Q: The target is a PucR C-terminal helix-turn-helix domain-containing protein from Mycobacteriaceae: MALEAPEQRDSNVRVFDDSMLGIAAVSAPEVTRKLSEITLGPFNALPSDERLILSETFAVWLDHNGSISEAAAALFCHPNTVRNRLRRIEEHTGRSLTAPRELAELCLAFEIAKRTAS

The starting antibody Fv, numbered sequentially along each chain, is: VH: EVQLVESGAEVKKPGSSVKVSCKASGGTFSKYIITWVRQAPGQGLEWVGGFSLVYRTANYAQKFQGRVTITADESTSTAYMELTSLTSEDTAVYYCARMEWTEDIYYAPWGQGTLVTVSS VL: DIQLTQSPSSLSASVGDRVTITCQASQDIESAINWYQQKPGKAPNLLIYDASSLQTGVPSRFRGSGSGTDFTFTISSLQPEDIATYYCQQDYRRKWTFGQGTRLEIK

Backbone model:
């Protein structure tokens, strides 16, 4: 599943993730952690099981270029479930998935959060 | 309009394997979930597992993990479920179903079921 | 795994009666509940998806409601052809489960 984890890092070569978001996330940990906290503040106050399912849904939706129906198939759920979860992300972050700059902030924030979680 | 036709009934010995097929006609096979549900005589429905054609990956119920493999062949519009190490508790009708949706419509055609009997 | 508990396990009712079946999930599953009808000797047939959405071609006497952990399926006026076993099923996440089923008979 595309959401489970980034590619495993077995060596120093793998520390340099091909994704630009991944590179940014590991380049300045103190700054990037603060940026993620600012963006995801209210979201981070949610119960852990809720945060997990929303984060997973967002990542899968991104992996499928914003396709609700493809994300639903990948998550084994109905498209309306994906829609509802994405709307809840917008509600808890105050950012719109249809506003390109706000989406970019969310993408970076979630990538930082993923890489700083133990 | 989409029709799912499953393979015929099978009688198997304990310890063997069975491979049930599910052929779709009247639609595309990619972009959907193919799932398998079984029903032992006089019992309820039990989800076995499913295959996401989008991700080309499978999810299985924990009870069947390690014994079941679900695959699909898009060129023939056919999905397969193989169950290994059979016991008499695996005697059931095995249904395939396709979960297909657009934003406004949810299609859930089911196959006619395949009876698998495991007896010594 | 998410457990689904249906109540009752069986019931008898008269034509014209309102029938109610409940389904309780072991955790919050939002609206990710589907309801199936299975007549003897036949494959299951989807009636309701996403807790309350009526499948195309399904008579309007069938309704679903609920969210979170508690879900309800209702037949507003029971008809003779509604003799069947009814199942709830969750599709909240990667692994699906069914309720035990509710066998409905008509007096």
């Amino acid at each position: 599943m595309a959401l489970e984890a980034p590619e495993q890092r077995d060596s120093n070569v793998r520390v340099f993730d091909d994704s630009m978001l991944g590179i940014a996330a590991v380049s300045a940990p103190e700054v990037t952690r603060k940026l993620s906290e600012i963006t995801l503040g209210p979201f981070n106050a949610l119960p852990s099981d809720e945060r997990l399912i929303l984060s997973e849904t967002f990542a899968v939706w991104l992996d499928h270029n914003g396709s609700i129906s493809e994300a639903a198939a990948a998550l084994f759920c109905h498209p309306n479930t994906v829609r509802n979860r994405l709307r809840r992300i917008e509600e808890h972050t105050g950012r719109s998935l249809t506003a390109p700059r706000e989406l970019a902030e969310l993408c970076l924030a979630f990538e930082i959060a993923k890489r700083t979680a133990s | 309009e989409v029709q799912l036709v499953e393979s015929g009934a099978e009688v198997k010995k304990p310890g063997s394997s069975v491979k049930v097929s599910c052929k779709a006609s009247g639609g595309t096979f990619s972009k959907y979930i193919i799932t398998w549900v079984r029903q032992a005589p006089g019992q309820g429905l039990e989800w076995v597992g499913g295959f996401s054609l989008v991700y080309r990956t499978a999810n299985y119920a924990q009870k069947f993990q390690g014994r079941v493999t679900i695959t699909a062949d898009e060129s023939t519009s056919t999905a397969y479920m193989e169950l290994t190490s059979l016991t008499s508790e695996d005697t059931a009708v095995y249904y395939c179903a396709r979960m297909e949706w657009t934003e406004d419509i949810y299609y859930a055609p089911w196959g006619q079921g395949t009876l698998v009997t495991v007896s010594s | 795994d998410i457990q689904l508990t249906q109540s009752p396990s069986s019931l008898s009712a008269s034509v014209g009666d309102r029938v109610t079946i409940t389904c309780q999930a072991s955790q919050d599953i939002e609206s990710a509940i589907n309801w199936y009808q299975q007549k003897p000797g036949k494959a299951p047939n989807l009636l309701i998806y996403d807790a309350s959405s009526l499948q195309t071609g399904v008579p309007s006497r069938f309704r679903g409601s609920g969210s979170g952990t508690d879900f309800t399926f209702t037949i507003s006026s029971l008809q003779p052809e509604d003799i069947a076993t009814y199942y709830c099923q969750q599709d909240y996440r990667r692994k699906w489960t069914f309720g035990q089923g509710t066998r409905l008979e008509i007096k």

A: All structures and binding effects here are predicted from computer models, not measured.

Q: What happens with light Tyr49 to Ile, in the framework, and light Tyr92 to Gln, in CDR-L3?

A: The modelled interface deteriorates, so both swaps are dropped. Light Ile49 still meets target His78, and light Gln92 keeps the backbone hydrogen bond to target Arg85. However, the ring's packing against target Ile53 disappears, and heavy Tyr55 leaves target His64. Lost nonpolar contact may be the cost.

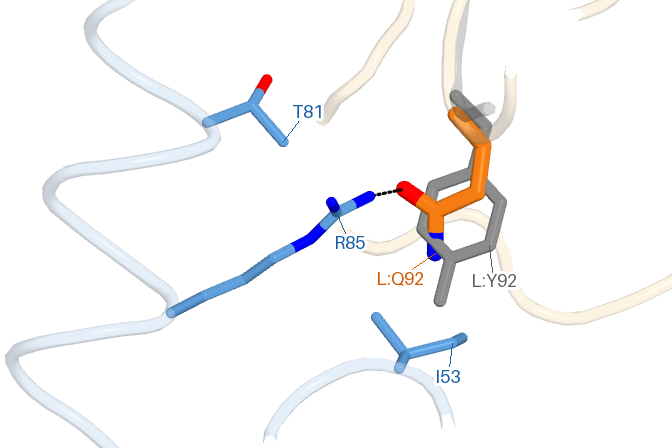
Light Tyr92 to Gln near target Ile53, Thr81 and Arg85, with the old side chain gray, the new orange and target residues blue. The close-ups each come from a single predicted structure, whose polar contacts are dashed; only those that persist from model to model count as bonds in the text.

Q: And heavy Ile105 to Glu, in CDR-H3?

A: This improves the modelled interface and becomes the template for further swaps. Neither side chain touches the target consistently, so contacts do not explain the gain.

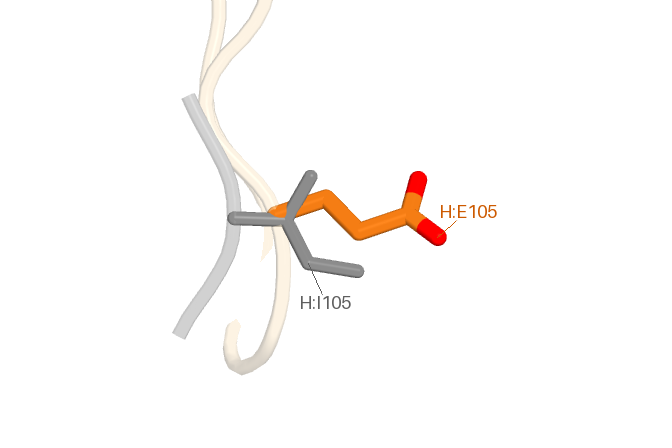
Heavy Ile105 to Glu, with no target residue close enough to draw.

Q: What about light Asp91 to Ala with light Arg94 to Asp, both in CDR-L3?

A: The modelled interface deteriorates, and the template stands. Light Arg94 forms a salt bridge with target Glu56, hydrogen-bonds to the backbone of target Ala74 and rests against target Leu75 and Phe76. Short, acidic Asp only grazes the latter two, probably the main loss, since light position 91 makes little contact either way.

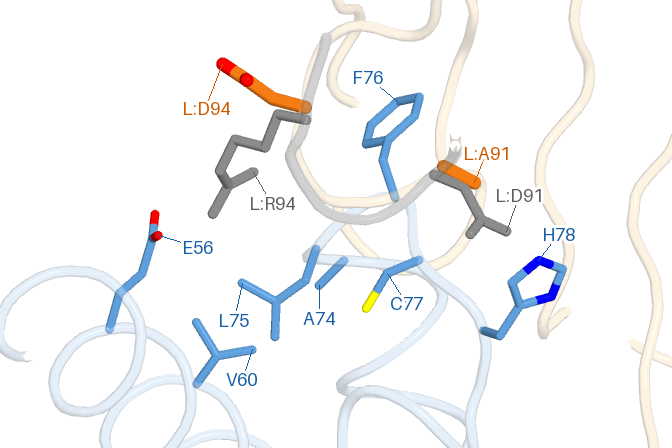
Light Arg94 to Asp and Asp91 to Ala near target Glu56 and Ala74 through His78.

Q: Suppose light Asp91 goes to Ile and light Tyr92 to Arg?

A: The modelled interface holds level, and neither is kept. Light Ile91 gains packing against target His78. Light Arg92 retains the target Ile53 contact and backbone hydrogen bond, but loses target Thr81 and brings positive charge near target Arg85. Gains and losses may cancel.

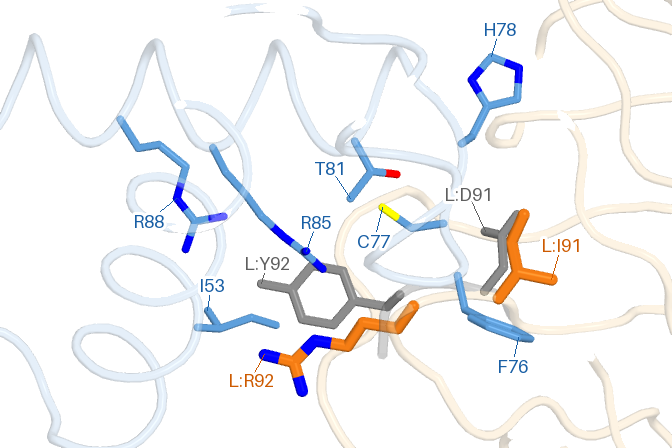
Light Tyr92 to Arg and Asp91 to Ile near target Ile53, His78, Thr81 and Arg85.

Q: How does heavy Tyr55 to Ser fare in CDR-H2?

A: The modelled interface improves, and Ser joins the template. Tyr lies against target His64 and Ala74, while Ser touches only the alanine. Perhaps the ring is too bulky here, though the contacts offer no clear reason.

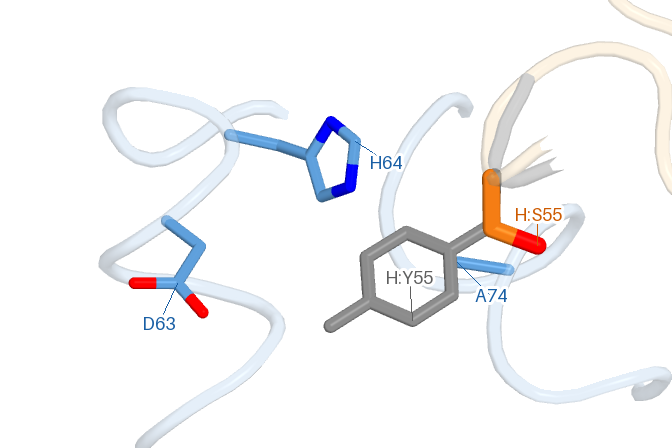
Heavy Tyr55 to Ser near target Asp63, His64 and Ala74.

Q: And heavy Thr57 to Arg, in the same loop?

A: That step leaves the modelled interface much as it is, so Thr stays. Both residues merely brush target Phe76, and the new charge finds no steady partner.

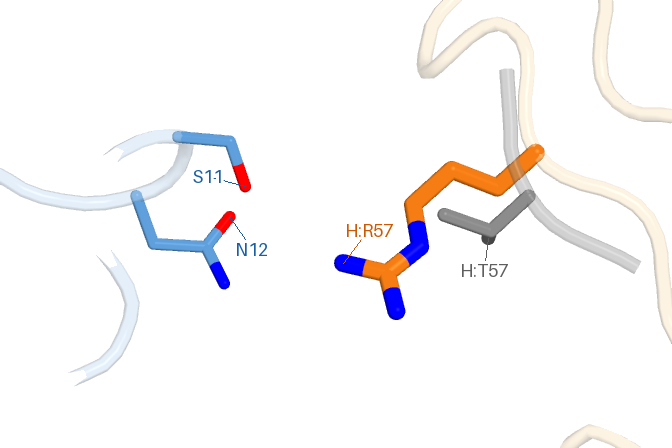
Heavy Thr57 to Arg near target Ser11 and Asn12.

Q: What does heavy Ile33 to Ala do in CDR-H1?

A: The modelled interface deteriorates sharply, and Ile is retained. It packs against target Ala73 and Phe76, whereas Ala reaches only the latter. Light Trp96 also loses its packing and hydrogen bond with target Phe76, although light Asp91 picks up target Cys77. Ile's branched, hydrophobic side chain likely helps seat this target loop between the chains.

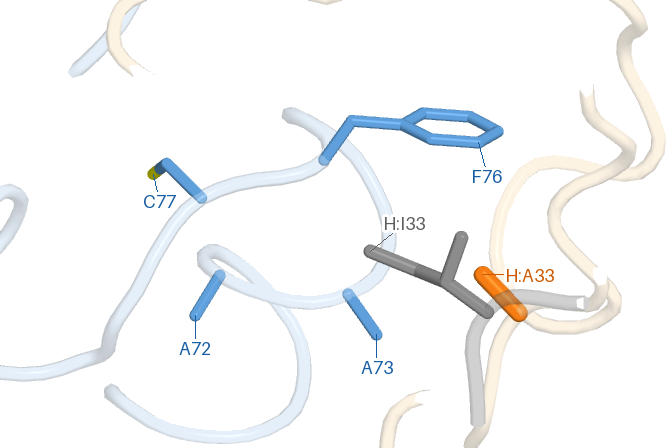
Heavy Ile33 to Ala near target Ala72, Ala73, Phe76 and Cys77.

Q: What about light Arg93 to Lys, in CDR-L3?

A: The modelled interface is essentially unchanged, and the template keeps Arg. Both long, positive side chains lie against target Ile53, which may make them interchangeable.

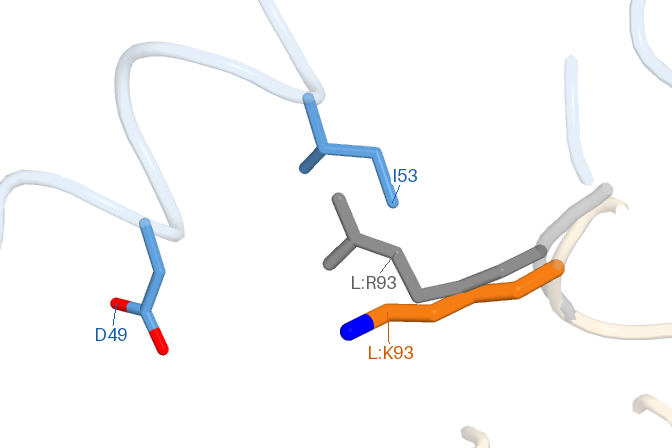
Light Arg93 to Lys near target Asp49 and Ile53.

Q: And heavy Asn59 to Leu, in CDR-H2, with light Arg94 to Asn?

A: Together they make the modelled interface deteriorate, so neither carries forward. Heavy Leu59 preserves contact with target Phe76, but light Trp96 stops packing there. Light Asn94 forfeits the salt bridge to target Glu56, the hydrogen bond to target Ala74 and most contact with target Leu75. It may be too short, though this step cannot separate the swaps.

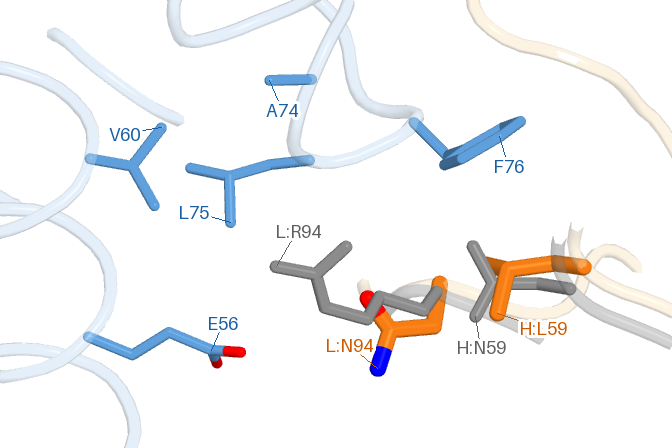
Light Arg94 to Asn and heavy Asn59 to Leu near target Glu56, Ala74, Leu75 and Phe76.

Q: What comes of heavy Glu103 to Thr, in CDR-H3, with light Tyr49 to Thr?

A: The modelled interface improves, and both enter the template. Heavy position 103 has no stable contact in the template or afterward. Light Thr49 largely withdraws from target His78, while light Asp50 shifts its packing from target Asn80 to that histidine and light Asp91 meets target Cys77. Removing the ring may let neighbors settle closer, but neither swap can be credited alone.

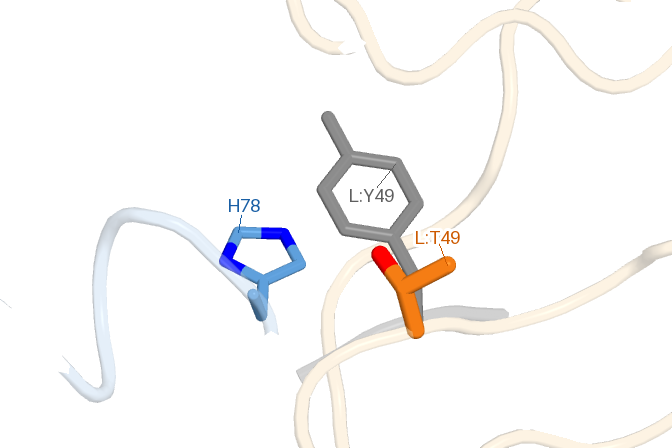
Light Tyr49 to Thr beside target His78.

Q: Suppose light Arg93 becomes Ala?

A: The modelled interface deteriorates, so Arg remains. In this template it both packs against target Ile53 and pairs with target Glu56, and Ala does neither. Light Glu30 also loses its salt bridge to target Arg85. Since Lys is tolerated, length and positive charge probably matter.

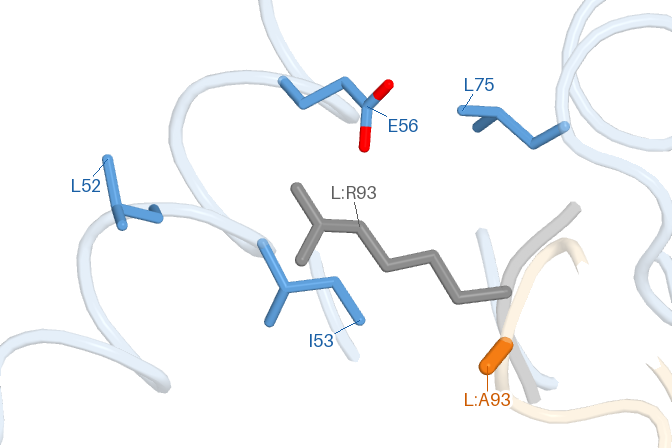
Light Arg93 to Ala near target Leu52, Ile53, Glu56 and Leu75.

Q: How about heavy Tyr106 to Ser, in CDR-H3, with light Ser31 to Asn, in CDR-L1?

A: Little changes in the modelled interface, and both are set aside. Heavy position 106 has no lasting contact with either side chain, and light Asn31 gains only a faint touch on target Asn84.

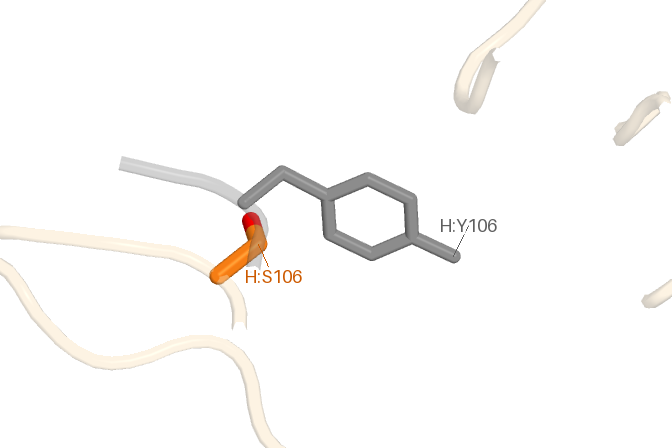
Heavy Tyr106 to Ser, with no target residue within drawing range.

Q: And heavy Tyr106 to Ser with light Lys95 to His, in CDR-L3?

A: The modelled interface neither improves nor deteriorates appreciably, so the template stands. Neither position engages the target steadily before or after, which may explain the tolerance.

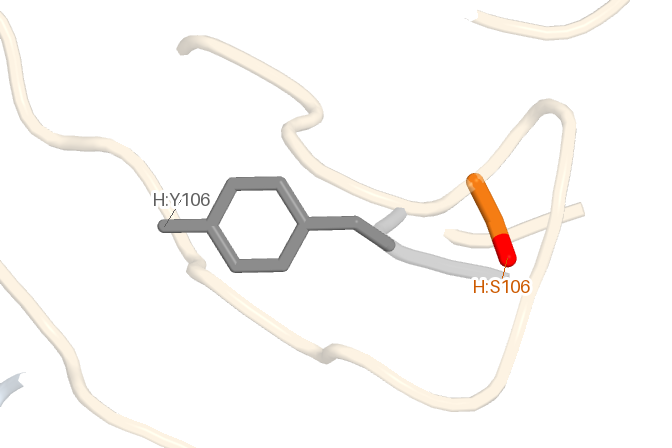
Heavy Tyr106 to Ser, with the old binder overlaid on the new pose and no target residue near enough to show.

Q: What about heavy Ser52 to Gly, in CDR-H2, with light Arg94 to Phe?

A: The modelled interface stays about even, and neither is adopted. Gly gives up Ser's hydrogen bond to the backbone of target Ala73 and most contact with target Phe76. Light Phe94 loses the salt bridge and the bond to target Ala74, but packs against target Glu56 and Leu75 and keeps a backbone hydrogen bond to the leucine. Bulk may substitute for charge here.

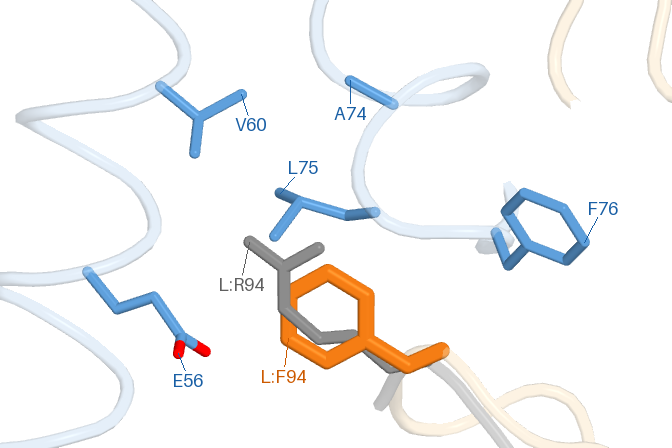
Light Arg94 to Phe near target Glu56, Val60, Ala74, Leu75 and Phe76.

Q: Which design is best overall?

A: The one carrying heavy Tyr55 to Ser, Glu103 to Thr and Ile105 to Glu, plus light Tyr49 to Thr. Its modelled interface is confidently predicted and improves greatly on the start: VH: EVQLVESGAEVKKPGSSVKVSCKASGGTFSKYIITWVRQAPGQGLEWVGGFSLVSRTANYAQKFQGRVTITADESTSTAYMELTSLTSEDTAVYYCARMEWTTDEYYAPWGQGTLVTVSS VL: DIQLTQSPSSLSASVGDRVTITCQASQDIESAINWYQQKPGKAPNLLITDASSLQTGVPSRFRGSGSGTDFTFTISSLQPEDIATYYCQQDYRRKWTFGQGTRLEIK

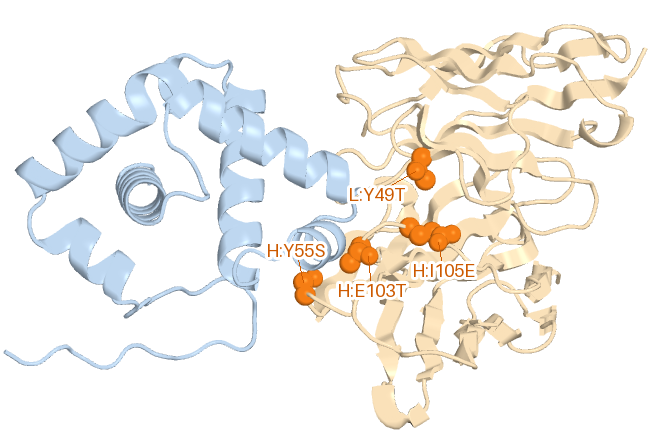
The final complex, target pale blue and binder pale orange, with changed side chains as orange spheres.

Q: What does this target want from a binder?

A: The predictions favor a snug, largely hydrophobic seat for target Ala73 and Phe76, built around heavy Ile33 and light Trp96, with heavy Ser52, Asn59 and Trp101 alongside. Target Ile53, Glu56 and Leu75 suit long side chains: Tyr at light 92, Arg or Lys at light 93, and Arg or possibly Phe at light 94. Acidic light Glu30 complements target Arg85 and Arg88, though no step tests it directly.

Small polar residues suit heavy 55 and possibly light 49. The predictions argue most strongly against shrinking heavy Ile33, and also against Ala at light 93 and, judging from paired swaps, short polar residues at light 94 or Gln at light 92.